# Substitutions in a Minibinder Against YopX

The target was the YopX protein from Dorea.

Target sequence: MIVTDILFKAKCKDKDMWVEGFYFNMPDKTRHYEESWRKDIIPVGSYIASPSPDGLEIHEVDPITVCIWTGIEDWKGKKIWEHDILMCDGNPGELMEVVFGKFNLVTRPLFCPVIEEVTGWHCVRYPLGAMEEGRCKCPRILREGDTKFYRFEVIKNIFDDERCGKNEID

Starting binder sequence: GSEMMEIMKKALRILIALYRAAGYEITSDDRFDLKDAVVELVEQKPDPTEDDILDLFEEIRKYRR

Backbone model:
Amino acid sequence: MIVTDILFKAKCKDKDMWVEGFYFNMPDKTRHYEESWRKDIIPVGSYIASPSPDGLEIHEVDPITVCIWTGIEDWKGKKIWEHDILMCDGNPGELMEVVFGKFNLVTRPLFCPVIEEVTGWHCVRYPLGAMEEGRCKCPRILREGDTKFYRFEVIKNIFDDERCGKNEID
Amino acid sequence: GSEMMEIMKKALRILIALYRAAGYEITSDDRFDLKDAVVELVEQKPDPTEDDILDLFEEIRKYRR
């Protein structure tokens, strides 16, 4: 993975659809330079800029739904995004959520397990708090080389049902 | 596939065969555990012999109650 492969996706504010590209915020502050560009000023908000044949398409998005691309694909070649739910070997009982952060990496050699706190892309049990008897499978590091051997498949994102602009009715 | 991927697939196939020969049913949870065991073995021994895989199977059996 190289730096030029940093991608985001988010739900459009006006449509129930995902867009991919480069995320940016337009801040609330007014600056001297912004006054000189008033007729062309992008409103305050959160946006994804998507490349197109004619340049960039700018989409306002719900910032809560912004997901970073891990740089890794599942075993079928689908991009794995932050907060995606992975299934192992087609088993709906083996679901995991993809997150970035600190976790305890447990290396379980045949004789001498090692526990190490690391920061990076990893999987946590989905839904949160699901426990299994026997071997604990999460948290676990997410590595590019593992997705084909384990047959990790993206089945959804936790924000798939999130709709920007929907009425928040009590 | 990489040469390491094929080594892991072969080890998993042998391990599953040993598991079944011993009379165990292989659930989807078991398959996940067996894949983890294979990865751990190959990380320590990049070209495991059949004896290494048999030893792994015997270690797994000790923890199956």

All structures and binding changes described here were computed, not measured.

## Step 1: L56Y

Introducing L56Y was predicted to lower binding sharply. In binder helix 3, L56 had rested against target L110, whereas the tyrosine only grazed target F111. Binder helix 2 also lost contacts with target N91, E94 and K137, although binder F32 gained others. The compact leucine probably suited L110 better, and the starting sequence remained the working design.

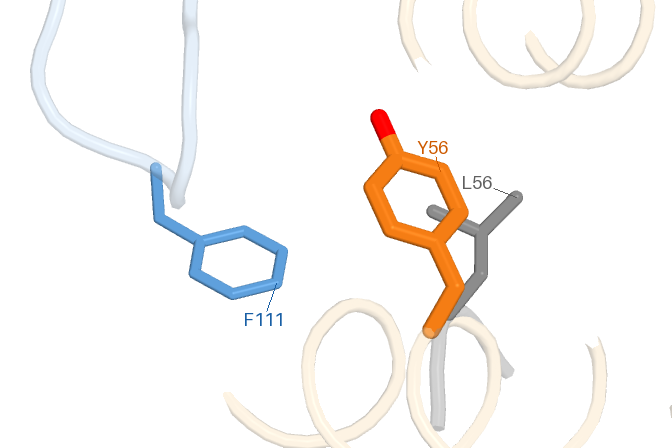
L56Y near target F111, with the old binder laid onto the new pose, the old side chain in gray, the new in orange and the target in blue. Here and below, any dashes link polar atoms that lie close in one sampled model; the description keeps to bonds found in a majority of the models.

## Step 2: V38A

Set against the working design, the V38A variant was far inferior in predicted binding. V38, in binder helix 2, had touched target F149, and with alanine the binder could not be placed reliably. Removing two methyl groups may have left that aromatic ring poorly covered.

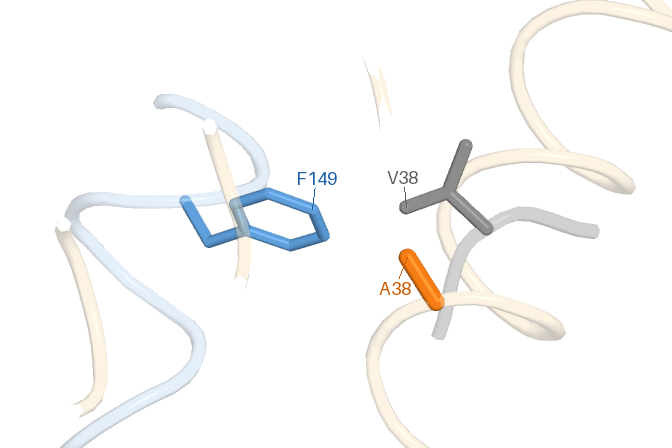
V38A beside target F149.

## Step 3: D36M

Carrying D36M, the modelled complex appeared much less stable than the working design. In binder helix 2, D36 had formed a salt bridge with target R140 and a hydrogen bond with target Y150. Methionine lacks the carboxylate that served both partners, which may explain why no dependable binding arrangement emerged.

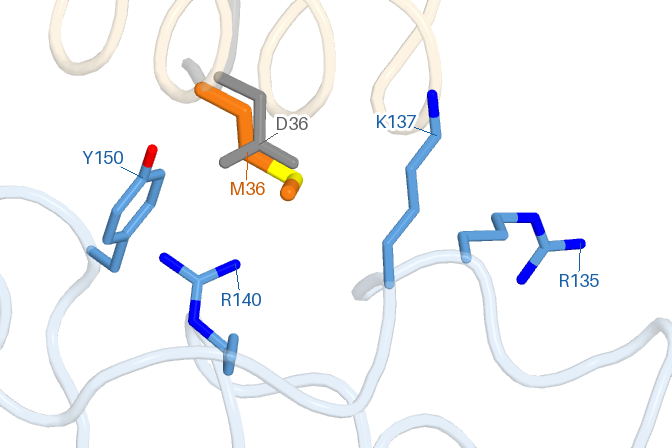
D36M with target R135, K137, R140 and Y150.

## Step 4: K35H

Introducing K35H greatly reduced predicted binding. K35, in binder helix 2, had lain along target F149 and Y150 while forming a salt bridge to target D89 and a hydrogen bond to the F149 backbone. The variant's placement was uncertain, but a shorter, mostly neutral histidine seemed unlikely to do all three jobs.

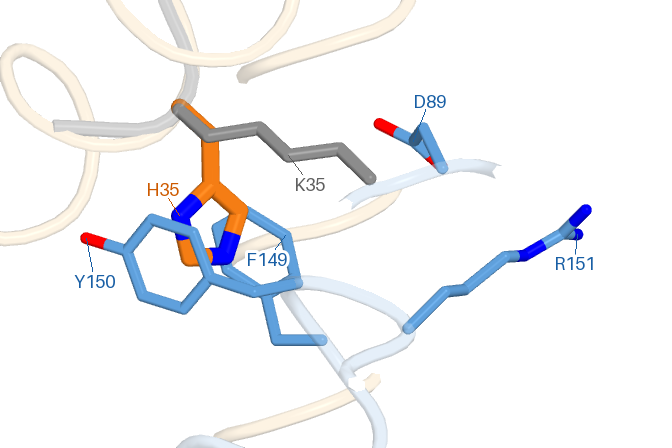
K35H laid onto the earlier pose, with target D89, F149, Y150 and R151.

## Step 5: D36T

The D36T variant fell far below the working design in computed binding, and its position on the target was unresolved. Threonine can hydrogen-bond, but it cannot replace the aspartate's salt bridge to target R140. Together with D36M, this suggested that the negative charge mattered here.

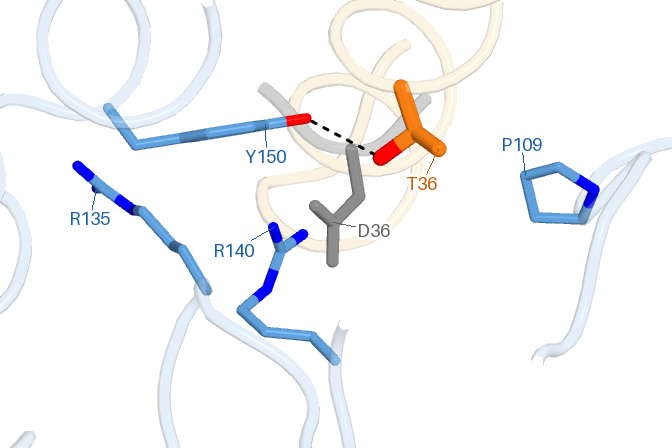
D36T among target P109, R135, R140 and Y150.

## Step 6: R31E

With R31E, the predicted complex appeared less stable. R31, in binder helix 2, had only brushed target D89, and the glutamate found no consistent partner. Nearby, binder S28, D29 and F32 lost contacts with target N91, K137 and E94, respectively. Reversing the charge near the acidic D89 may have nudged this end of the helix away.

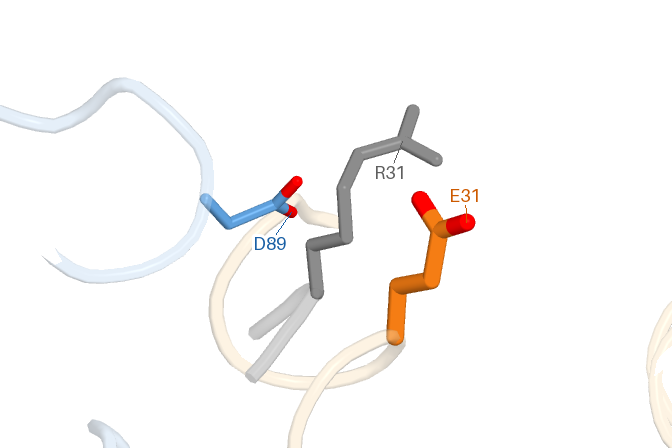
R31E near target D89.

## Step 7: L56Q

Introducing L56Q lowered modelled binding. Where leucine had packed against target L110, glutamine merely skimmed L110 and F111. Binder D29 lost its salt bridge, and binder F32 exchanged target E94 and M96 for C136. As with tyrosine, loosening a hydrophobic contact on helix 3 seemed to disturb helix 2.

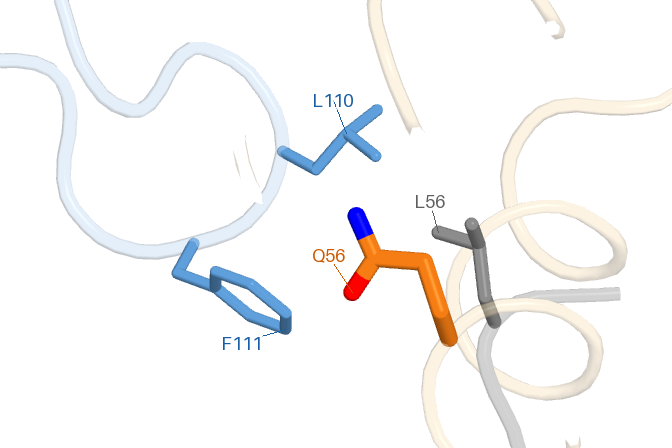
L56Q beside target L110 and F111.

## Step 8: K35E

Compared with the working design, K35E was predicted to bind far more weakly, and it yielded no trustworthy arrangement. The lysine had paired with target D89, so glutamate probably turned an attraction into a repulsion. Nor could a carboxylate donate the hydrogen bond to the backbone of target F149.

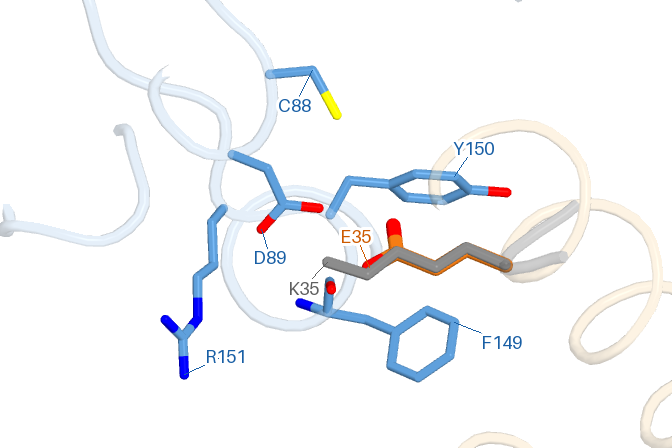
K35E laid onto the earlier pose, with target D89, F149 and Y150.

## Step 9: L12I

Carrying L12I, the computed complex appeared far less stable. L12, in binder helix 1, had leaned on target F149, while the variant had no clear placement. Isoleucine is the same size but branches nearer the backbone, so shape may have mattered as well as hydrophobicity.

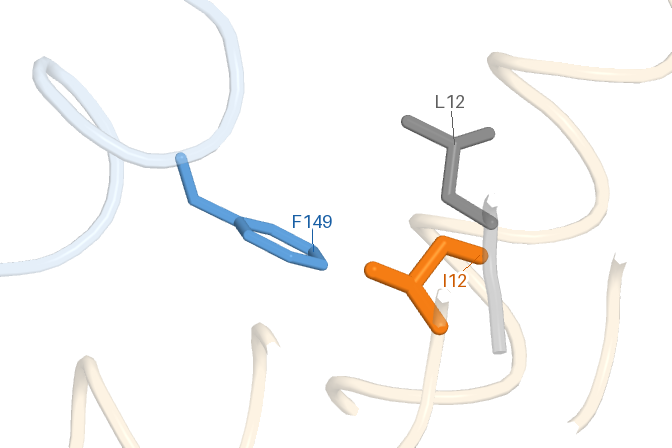
L12I next to target F149.

## Step 10: M5L

Introducing M5L raised predicted binding, and this variant became the working design. In binder helix 1, methionine had contacted target F149. Leucine kept that contact and added target K148, although binder F32 lost touch with target M96. The less flexible leucine may have fitted more snugly against this target helix.

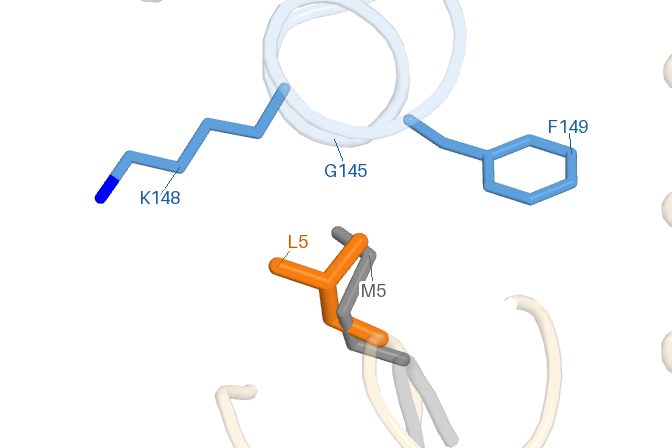
M5L with target G145, K148 and F149.

## Step 11: E40N

Set against the new working design, the E40N variant was far inferior in modelled binding. E40, in binder helix 2, had lain against target R108 and P109, but asparagine scarcely reached target T107. Binder D29 also switched its salt bridge from target K137 to R135. Glutamate's length, and perhaps its charge, seemed better matched to the arginine-bearing loop.

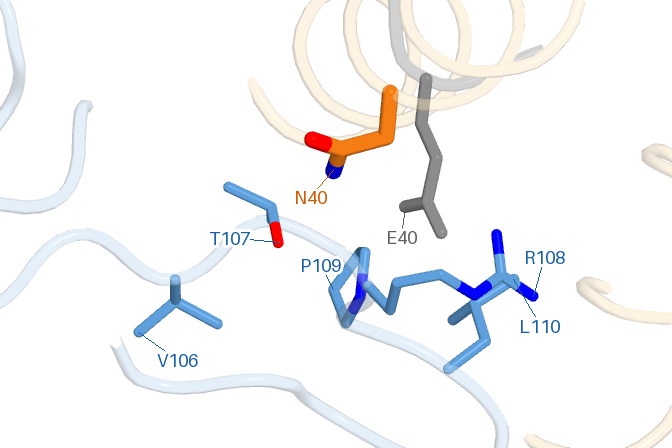
E40N alongside target T107, R108 and P109.

## Step 12: L5Y

With L5Y, the predicted complex appeared much less stable, so leucine stayed. Tyrosine touched the same target residues, K148 and F149, and those contacts alone did not explain the drop. Farther away, binder S28 lost target N91 and binder D29 lost target K137, hinting that the bulky ring shifted how the binder sat.

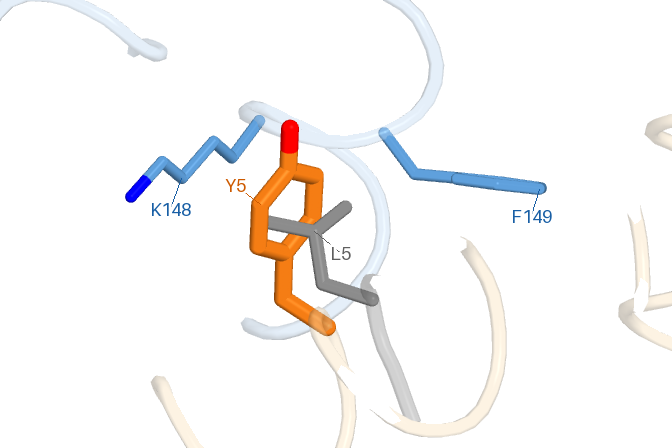
L5Y beside target K148 and F149.

## Step 13: D29S

Introducing D29S improved computed binding, and it joined M5L in the working design. D29, in binder helix 2, had formed a salt bridge with target K137 but sat close to the negatively charged target E94. Serine hydrogen-bonded to both and to the backbone of target E133, while binder F32 regained target M96. A small neutral hydroxyl apparently suited this patch of mixed charge well enough to outweigh the lost salt bridge.

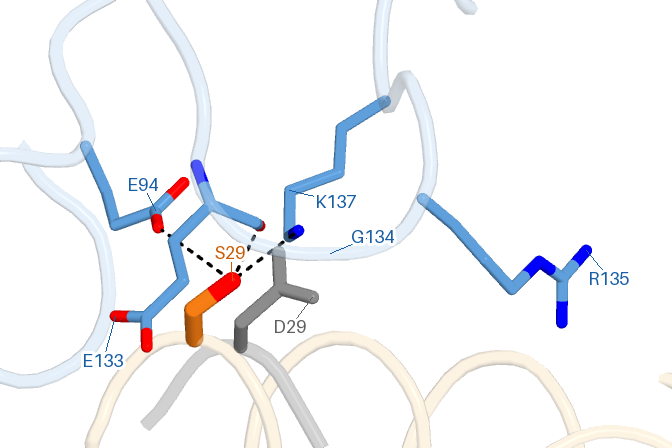
D29S among target E94, E133, R135 and K137.

## Step 14: D33E

The D33E variant was predicted to bind far less well than the updated working design. In binder helix 2, D33 had packed against target R135 and formed a salt bridge with target K137. Glutamate held neither, and binder S29 and F32 also lost their contacts with K137. Since the charge was unchanged, the extra methylene probably spoiled the geometry.

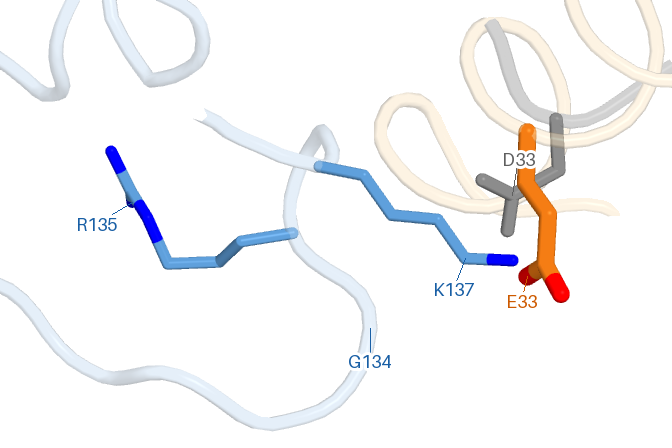
D33E near target G134, R135 and K137.

## Step 15: E40N

Carrying E40N, now alongside S29, the modelled complex again appeared much less stable. This time both glutamate and asparagine touched target R108, while binder D36 lost its packing against target Y150 and binder Q44 gained target P109. These small shifts did not clearly explain the drop, though both E40N variants gave up a negative charge near R108.

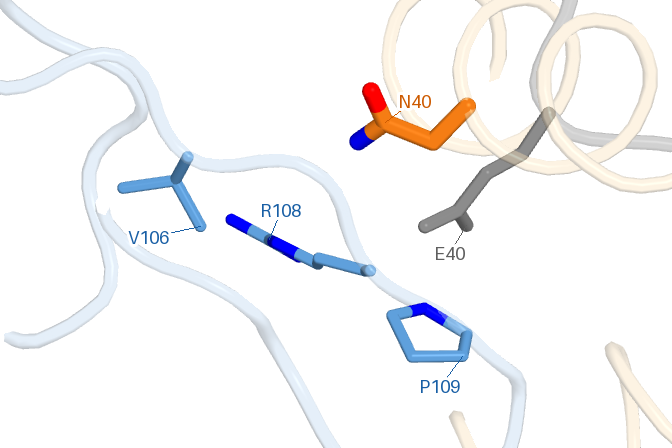
E40N with target V106, R108 and P109.

## Step 16: M8W

Introducing M8W cut predicted binding steeply. In binder helix 1, tryptophan retained methionine's contact with target F149 and added target G145. However, binder S28, S29 and F32 lost interactions with target N91, K137 and M96, respectively. As with L5Y, extra bulk on helix 1 may have displaced helix 2.

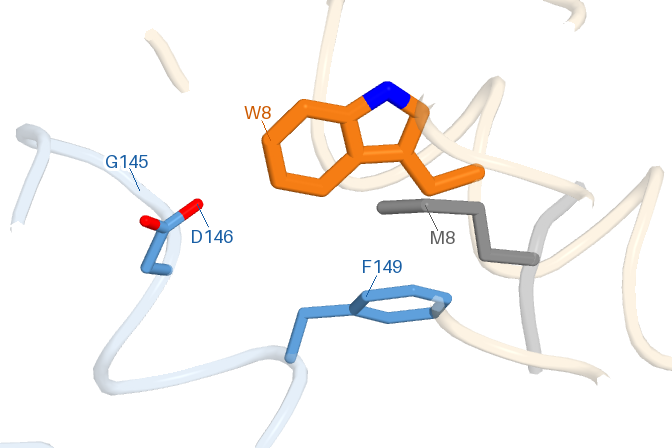
M8W beside target G145, D146 and F149.

## Step 17: D33Y

Next to the working design, the D33Y variant was far inferior in computed binding. Tyrosine gave up the aspartate's contacts with target R135 and K137 and made no lasting replacements. Binder S29 and F32 lost K137 too, as they had with D33E, suggesting that the short aspartate held this target lysine in place for them.

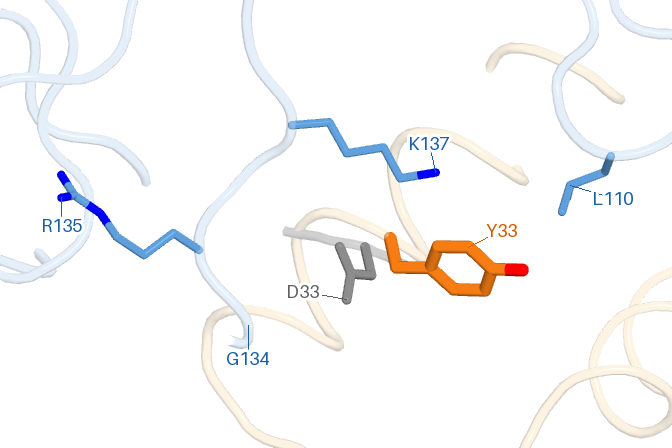
D33Y with target L110, G134, R135 and K137.

## Step 18: K35S

With K35S, the predicted complex appeared far less stable, and the binder's placement was unreliable. Serine is uncharged and was probably too short to reach target D89 or cover target F149 and Y150. Like histidine and glutamate, it pointed to a need for lysine's combination of length and positive charge.

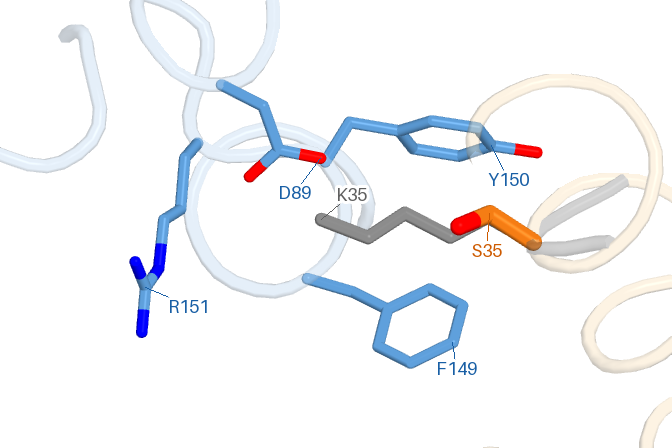
K35S laid onto the earlier pose, with target D89, F149, Y150 and R151.

## The final design

The best design carried M5L and D29S. It was predicted to bind far better than the starting sequence, and its interface was modelled with confidence.

Final binder sequence: GSEMLEIMKKALRILIALYRAAGYEITSSDRFDLKDAVVELVEQKPDPTEDDILDLFEEIRKYRR

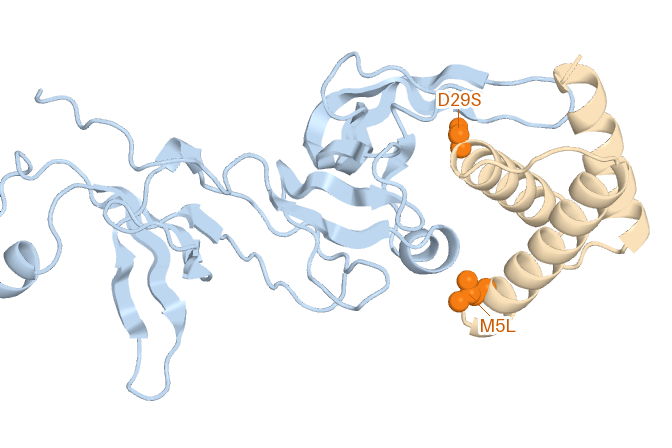
The whole final complex, with the target in pale blue, the binder in pale orange and the side chains changed by M5L and D29S as orange spheres.

## What this target wants from a binder

The predictions favored a close hydrophobic fit around target F149, supplied by binder L5, M8, L12, V38 and V39. Binder F32 lay against a broad patch that included target C88, M96, Y150 and F152, and binder E43 paired with target R143, though F32, V39 and E43 were never varied.

Along binder helix 2, they favored lysine at 35 for target D89 and F149, aspartate at 36 for target R140 and Y150, aspartate at 33 for target K137, and glutamate at 40 near target R108. At binder position 29, facing target residues of opposite charge, serine did better than aspartate. Binder R31 and L56 were also worth keeping, although neither was a main contact in the final complex.

The predictions disfavored large aromatic rings at binder positions 5, 8, 33 and 56, shorter side chains at 35, 38 and 40, charge reversal at 31 or 35, and neutral replacements at 36. Even L12I and D33E were costly, suggesting that a side chain needed the appropriate shape and reach as well as the appropriate chemistry.